# Minibinder design against a streptococcal DUF3168 protein

Target, a DUF3168 domain-containing protein from the Streptococcus dysgalactiae group: MESVIKHIINTCSAVVQTYFRVNPNEVPSYPYAVFTYQESGIEWEQDGCYIDIDLFDNQGTDDSRIEATLNQLKNIMKHHSVMLDDCYLRFQFSGANIIDTMSDTLQRRNIRLYLIIDWRN

Starting minibinder, 83 residues: SEARRRRQLQALMDRLFDALDELKDLVEDKGFSEEEFPRSPYGSAYRALLAVRRQIEDATTDEQIEVARRSVTALRARLAALQ

Modelled complex:
Amino acid sequence: MESVIKHIINTCSAVVQTYFRVNPNEVPSYPYAVFTYQESGIEWEQDGCYIDIDLFDNQGTDDSRIEATLNQLKNIMKHHSVMLDDCYLRFQFSGANIIDTMSDTLQRRNIRLYLIIDWRN
Amino acid sequence: SEARRRRQLQALMDRLFDALDELKDLVEDKGFSEEEFPRSPYGSAYRALLAVRRQIEDATTDEQIEVARRSVTALRARLAALQ
Repeated sequence: MESVIKHIINTCSAVVQTYFRVNPNEVPSYPYAVFTYQESGIEWEQDGCYIDIDLFDNQGTDDSRIEATLNQLKNIMKHHSVMLDDCYLRFQFSGANIIDTMSDTLQRRNIRLYLIIDWRN
Repeated sequence: SEARRRRQLQALMDRLFDALDELKDLVEDKGFSEEEFPRSPYGSAYRALLAVRRQIEDATTDEQIEVARRSVTALRARLAALQ
């Protein structure tokens, strides 16, 4: 998973600063993204994986920046494929949601991708 | 160059996995048992697909890439005949 995680970080960072699991900065800069994964086995000698990308911004009731960032992330990932040294990856768009933050300033979106991993022998 | 060959191999892998998606759709409509699938034309096509995948993974020369390209093309024609 190390190569897959690194690839997701590098690809999404072209749009927005992106971290695995947690933003390590004590005072976060906005916008930023974090992602996690949940592995599942699938048939056909492929591994399946859900990727959840959480996107955060701080513009309160003005959604223009977080929506633009969300759309950019969606566009780069929804049909993305790549051959890495140790695997072949295919990303599929599964959905996007607004997540209530209970805050007047903090904004949050989620993008869920389905990832098919074909590991090289 | 090595960069050109890597791009060619990635394109072949894209085409191969498009073919796998087509095969999955055909098989899901049939409802084969574990015993039926390997004996069917779809099981045979799947084994051929896996062999082509190995050709792409192992290719390092222009000749090997061209062999893999022809194999992908032949596999896709074979799947089209199973429609």

The site on the target combined a strand surface carrying Ser81, Val82, Met83, Tyr88, Arg90 and Asp118 with loops bearing Trp44, Glu45, Gln46, Asp85 and Arg120. The binder met it with two helices and a loop. All structures and outcomes described here were computed, and none was measured experimentally. Each round modified the reference, meaning the best design up to that point.

## The loops around target Trp44 and Asp85

Round 1 made Leu50→Ile in helix 2, and predicted affinity was essentially unchanged. Leucine had only grazed target Glu45, and isoleucine made no persistent contact, so there was probably little to lose.

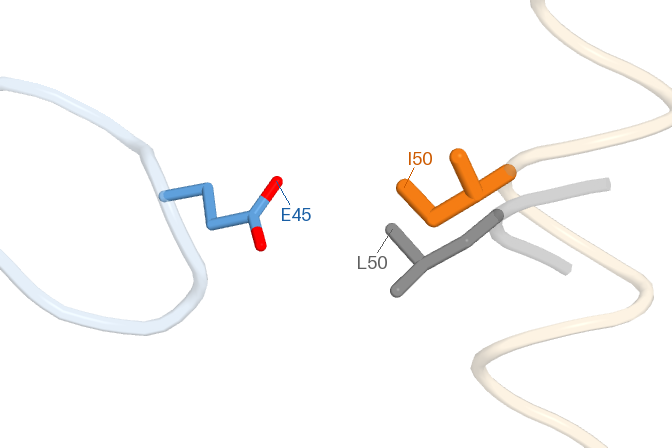
Leu50→Ile beside target Glu45, with the old side chain in gray, the new one in orange and the target in blue. These views use one predicted model apiece and draw its polar contacts as dashes; the discussion ignores those that don't recur across predictions.

In round 2, Arg6→Leu/Leu9→Asp in helix 1 lowered predicted affinity. Arg6 had formed a salt bridge with target Asp85, and Leu9 had rested on target Met83. The variant could not be placed reliably. Either losing the charge pair or putting a carboxylate against methionine could have been responsible.

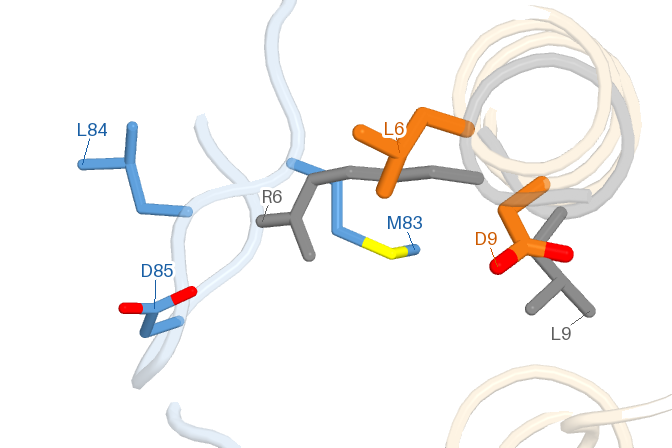
Arg6→Leu/Leu9→Asp with target Met83, Leu84 and Asp85.

With Tyr46→Ile in round 3, the modelled interface deteriorated. This helix 2 tyrosine had lain against target Trp44 and hydrogen-bonded to its backbone. No dependable pose emerged with isoleucine, whose short, branched side chain was presumably a poor replacement for the ring.

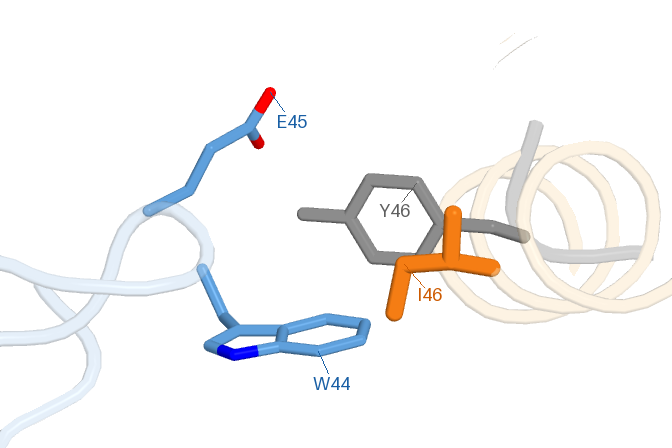
Tyr46→Ile with target Trp44 and Glu45.

## Target Met83, Tyr88 and Arg120

Round 4 introduced Met13→Tyr in helix 1, and predicted affinity increased. Tyrosine preserved the packing against target Met83 and Tyr88 and added a hydrogen bond to target Arg120, suggesting that a ring with a polar tip suited this mixed surface. Binder Arg6 and Leu50 also settled against target Met83 and Glu45, respectively, while binder Arg53 lost its packing with target Asp118. The variant became the reference.

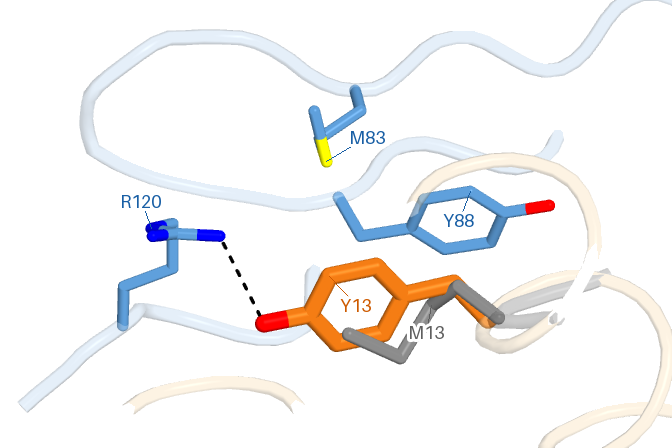
Met13→Tyr with target Met83, Tyr88 and Arg120.

Glu57→Thr in helix 2, tried in round 5, left predicted affinity about level. Glutamate had leaned on target Arg120, which threonine hardly reached. Gains elsewhere, including a salt bridge from binder Asp18 to target Arg90, brought no net benefit, and Glu57 stayed.

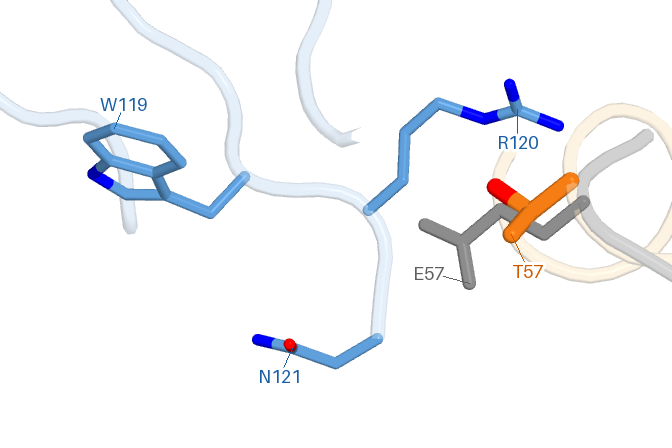
Glu57→Thr with target Trp119, Arg120 and Asn121.

In round 6, Gln10→His in helix 1 improved the modelled interface. Both residues packed against target Val82 and Met83, but the hydrogen bond moved from the backbone of target Ser81 to its side chain. The more rigid imidazole may have combined packing and polar contact more effectively. His10 was carried forward.

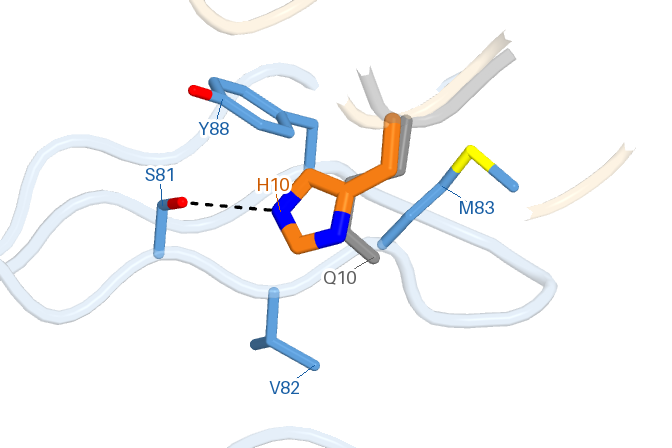
Gln10→His with target Ser81, Val82, Met83 and Tyr88.

## Target Ser81, Tyr88 and Trp44

Round 7 paired Asp14→Ile/Lys24→Met in helix 1, and predicted affinity was far lower. Asp14 had hydrogen-bonded to target Ser81 and Tyr88, while Lys24 had lain along target Trp44 and bonded to target Gln46. The model found no convincing placement. Nonpolar side chains presumably could not replace these bonds, although the cost of each substitution remained unresolved.

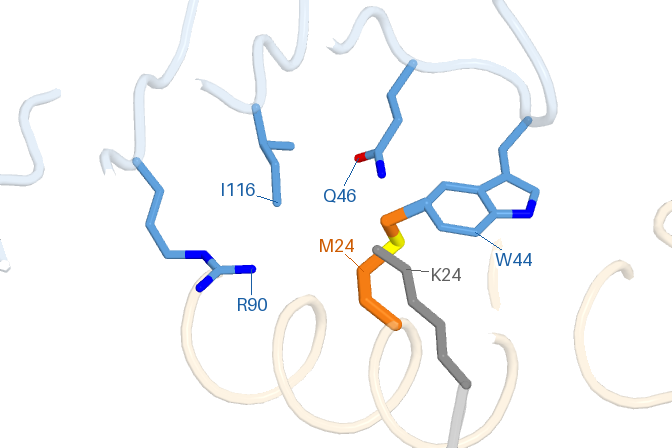
Lys24→Met with target Trp44, Gln46, Arg90 and Ile116.

Asp14→Trp, in round 8, sharply decreased predicted affinity. The pose was again uncertain. A small carboxylate accepting hydrogen bonds from the hydroxyls of target Ser81 and Tyr88 probably fitted much better than a bulky indole.

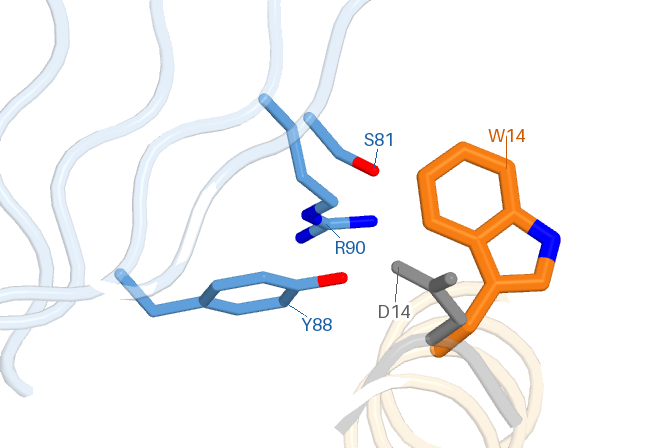
Asp14→Trp with target Ser81, Tyr88 and Arg90.

Round 9 repeated Tyr46→Ile on the reference containing Tyr13 and His10, and the modelled interface deteriorated severely. As before, no reliable pose was found. The helix 1 gains apparently could not make up for removing the tyrosine from target Trp44.

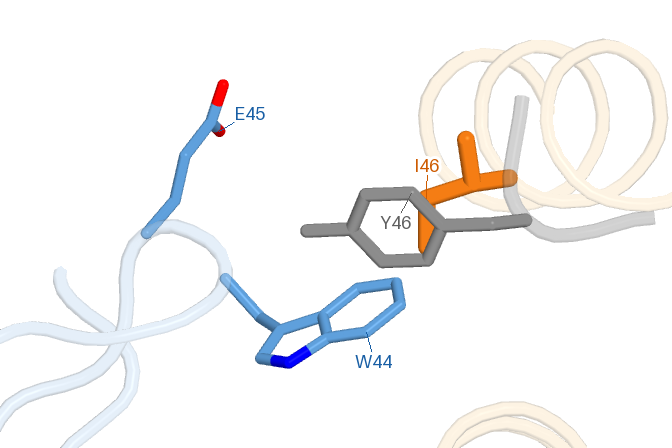
Tyr46→Ile beside target Trp44 and Glu45.

Predicted affinity was lower after Lys24→Gln in round 10. Glutamine kept the packing with target Trp44 and the hydrogen bond to target Gln46, and it removed a positive charge near target Arg90. Binder Leu50 lost its packing against target Glu45, but the contacts did not clearly explain the decline.

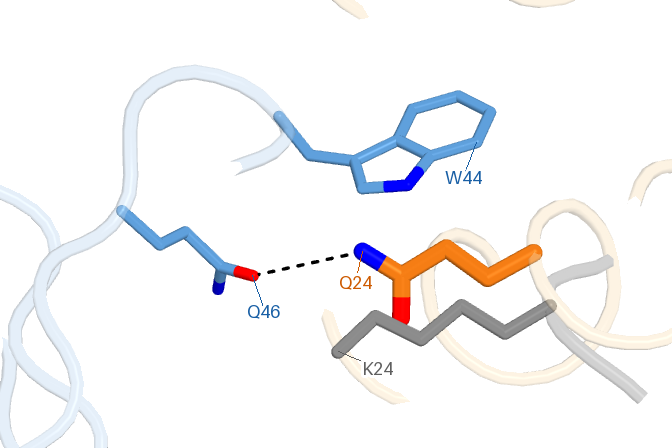
Lys24→Gln with target Trp44 and Gln46.

## The charged residues around target Met83

Round 11 combined Tyr13→Phe/Glu57→Met with no appreciable change in predicted affinity. Phenylalanine covered target Met83 and Tyr88 just as tyrosine had, and the tyrosine's hydrogen bond was already absent in this reference. Met57 packed against target Asp118 and Arg120 and made a backbone hydrogen bond to the latter, where glutamate had made only glancing contact. Neither substitution was kept.

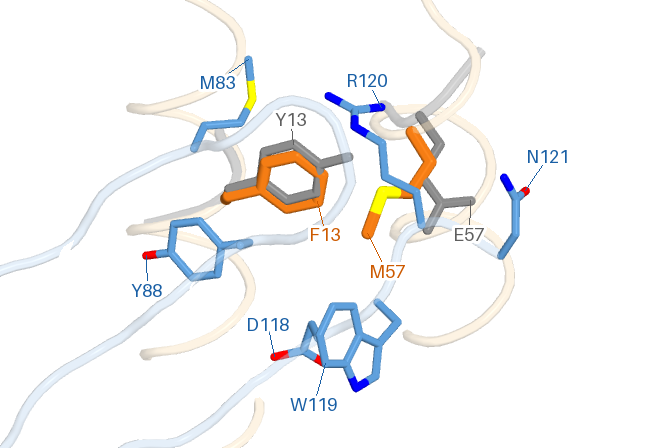
Tyr13→Phe/Glu57→Met with target Met83, Tyr88, Asp118 and Arg120.

In round 12, Arg6→Val decreased predicted affinity. Arginine had packed against target Met83, hydrogen-bonded to its backbone and paired with target Asp85, whereas valine merely brushed the methionine. Length and positive charge both seemed useful here, consistent with round 2.

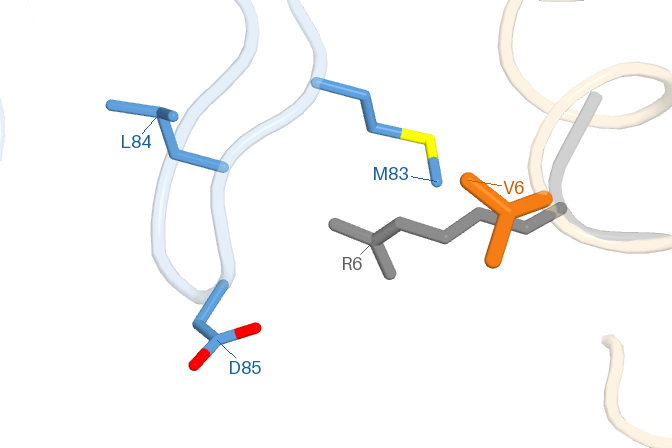
Arg6→Val with target Met83, Leu84 and Asp85.

## The target's Trp44 loop and strand surface

The modelled interface deteriorated with Tyr46→Arg in round 13. Arginine still lay against target Trp44 and gained a salt bridge to target Glu45, but the hydrogen bond to the tryptophan's backbone disappeared. New contacts elsewhere, including binder Asp18 with target Arg90, did not compensate. Charge pairing was apparently no substitute for an aromatic ring.

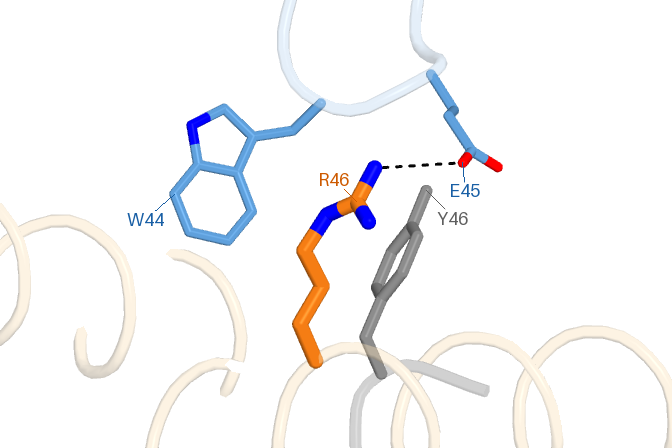
Tyr46→Arg with target Trp44 and Glu45.

Round 14 made Phe17→Tyr/Tyr46→Phe, and predicted affinity was much higher. In helix 1, Tyr17 retained the packing against target Tyr88, Arg90 and Asp118, reached target Ile116 and added a hydrogen bond to the aspartate. Phe46 gave up the bond to the backbone of target Trp44 but packed against both that residue and target Glu45.

Binder His10 and Tyr13 also gained contacts, while binder Leu9 left target Met83. The new hydroxyl at position 17 plausibly suited the nearby carboxylate, and a ring alone seemed sufficient at position 46, but neither substitution was tested separately. Both entered the reference.

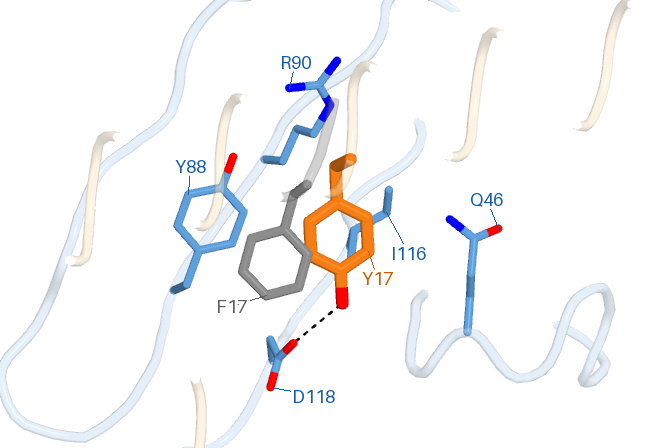
Phe17→Tyr with target Gln46, Tyr88, Arg90, Ile116 and Asp118.

When Asp14→Trp was retried in round 15, predicted affinity decreased steeply. This time tryptophan had a defined position, against target Ser81 and Tyr88, with a hydrogen bond to the latter. However, binder His10 lost its bond to target Ser81 and its packing with target Val82, and binder Arg6 came off target Met83. The indole appeared to crowd out its neighbors.

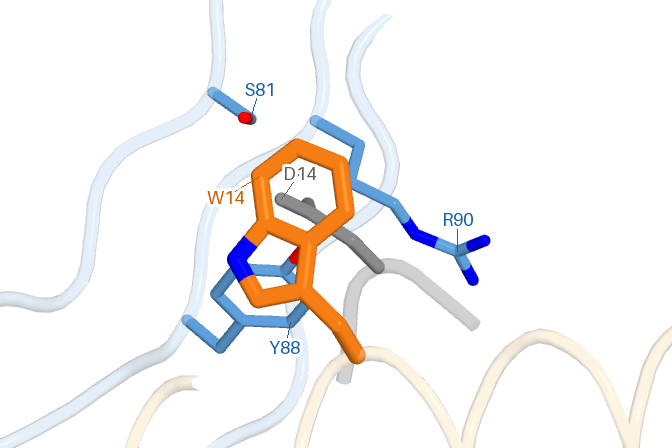
Asp14→Trp beside target Ser81, Tyr88 and Arg90.

Round 16 reversed a charge with Glu57→Arg, and the modelled interface improved. Glutamate had sat close to the similarly negative target Asp118, whereas arginine formed a salt bridge with it. Binder Tyr13 also switched its hydrogen bond from target Arg120 to Asp118. Since neutral replacements had brought no gain on earlier references, the attraction probably mattered beyond simply relieving repulsion. Arg57 was retained.

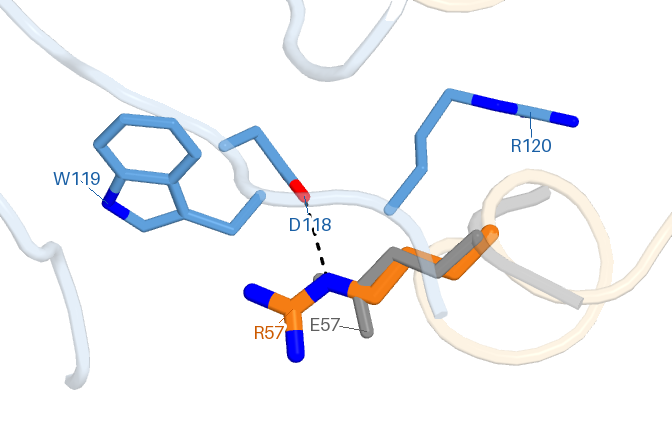
Glu57→Arg with target Asp118, Trp119 and Arg120.

His10→Asp in round 17 gave far lower predicted affinity. Histidine had hydrogen-bonded to the backbone and side chain of target Ser81 and packed against target Val82, Met83 and Tyr88. Aspartate kept only the methionine contact, and binder Arg6 and Tyr13 lost contacts too. A short, charged side chain was likely ill suited to this largely nonpolar patch.

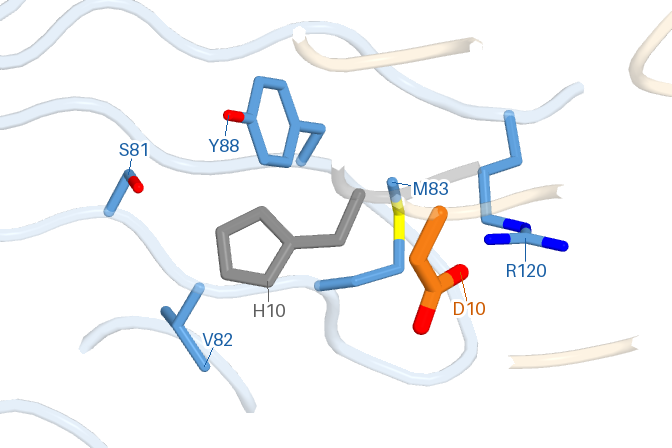
His10→Asp with target Ser81, Val82, Met83, Tyr88 and Arg120.

## The whole interface

The best design came from round 16. It carried Gln10→His/Met13→Tyr/Phe17→Tyr/Tyr46→Phe/Glu57→Arg, and its predicted affinity was far higher than that of the starting binder.

Final sequence: SEARRRRQLHALYDRLYDALDELKDLVEDKGFSEEEFPRSPYGSAFRALLAVRRQIRDATTDEQIEVARRSVTALRARLAALQ

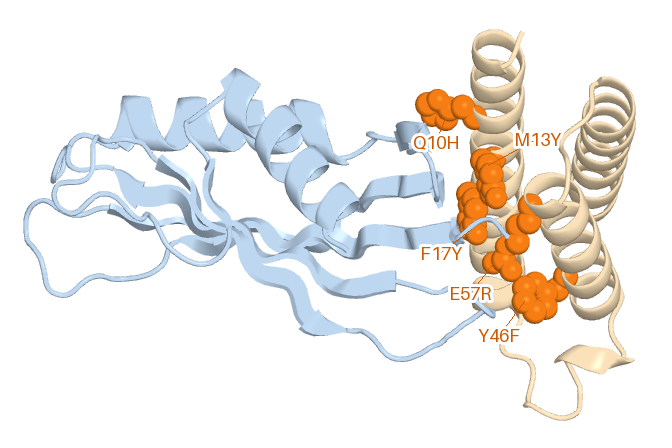
The final complex, with the target in pale blue, the binder in pale orange and the side chains that differ from the start as orange spheres.

Along the target's strands, the predictions favored rings with polar groups: binder His10 at target Ser81 and Val82, and binder Tyr13 and Tyr17 over target Tyr88 and Asp118. Among them, the binder's small Asp14 was preferred for hydrogen bonding to target Ser81 and Tyr88. At target Trp44, the models favored an aromatic residue at binder position 46 and lysine at 24. Binder Arg6 and Arg57 supplied long, positive partners for target Asp85 and Asp118, respectively.

On the binder, the predictions argued against bulk at position 14, aspartate at 10, a short nonpolar residue at 6, glutamine at 24 and loss of the ring at 46, even in exchange for a salt bridge.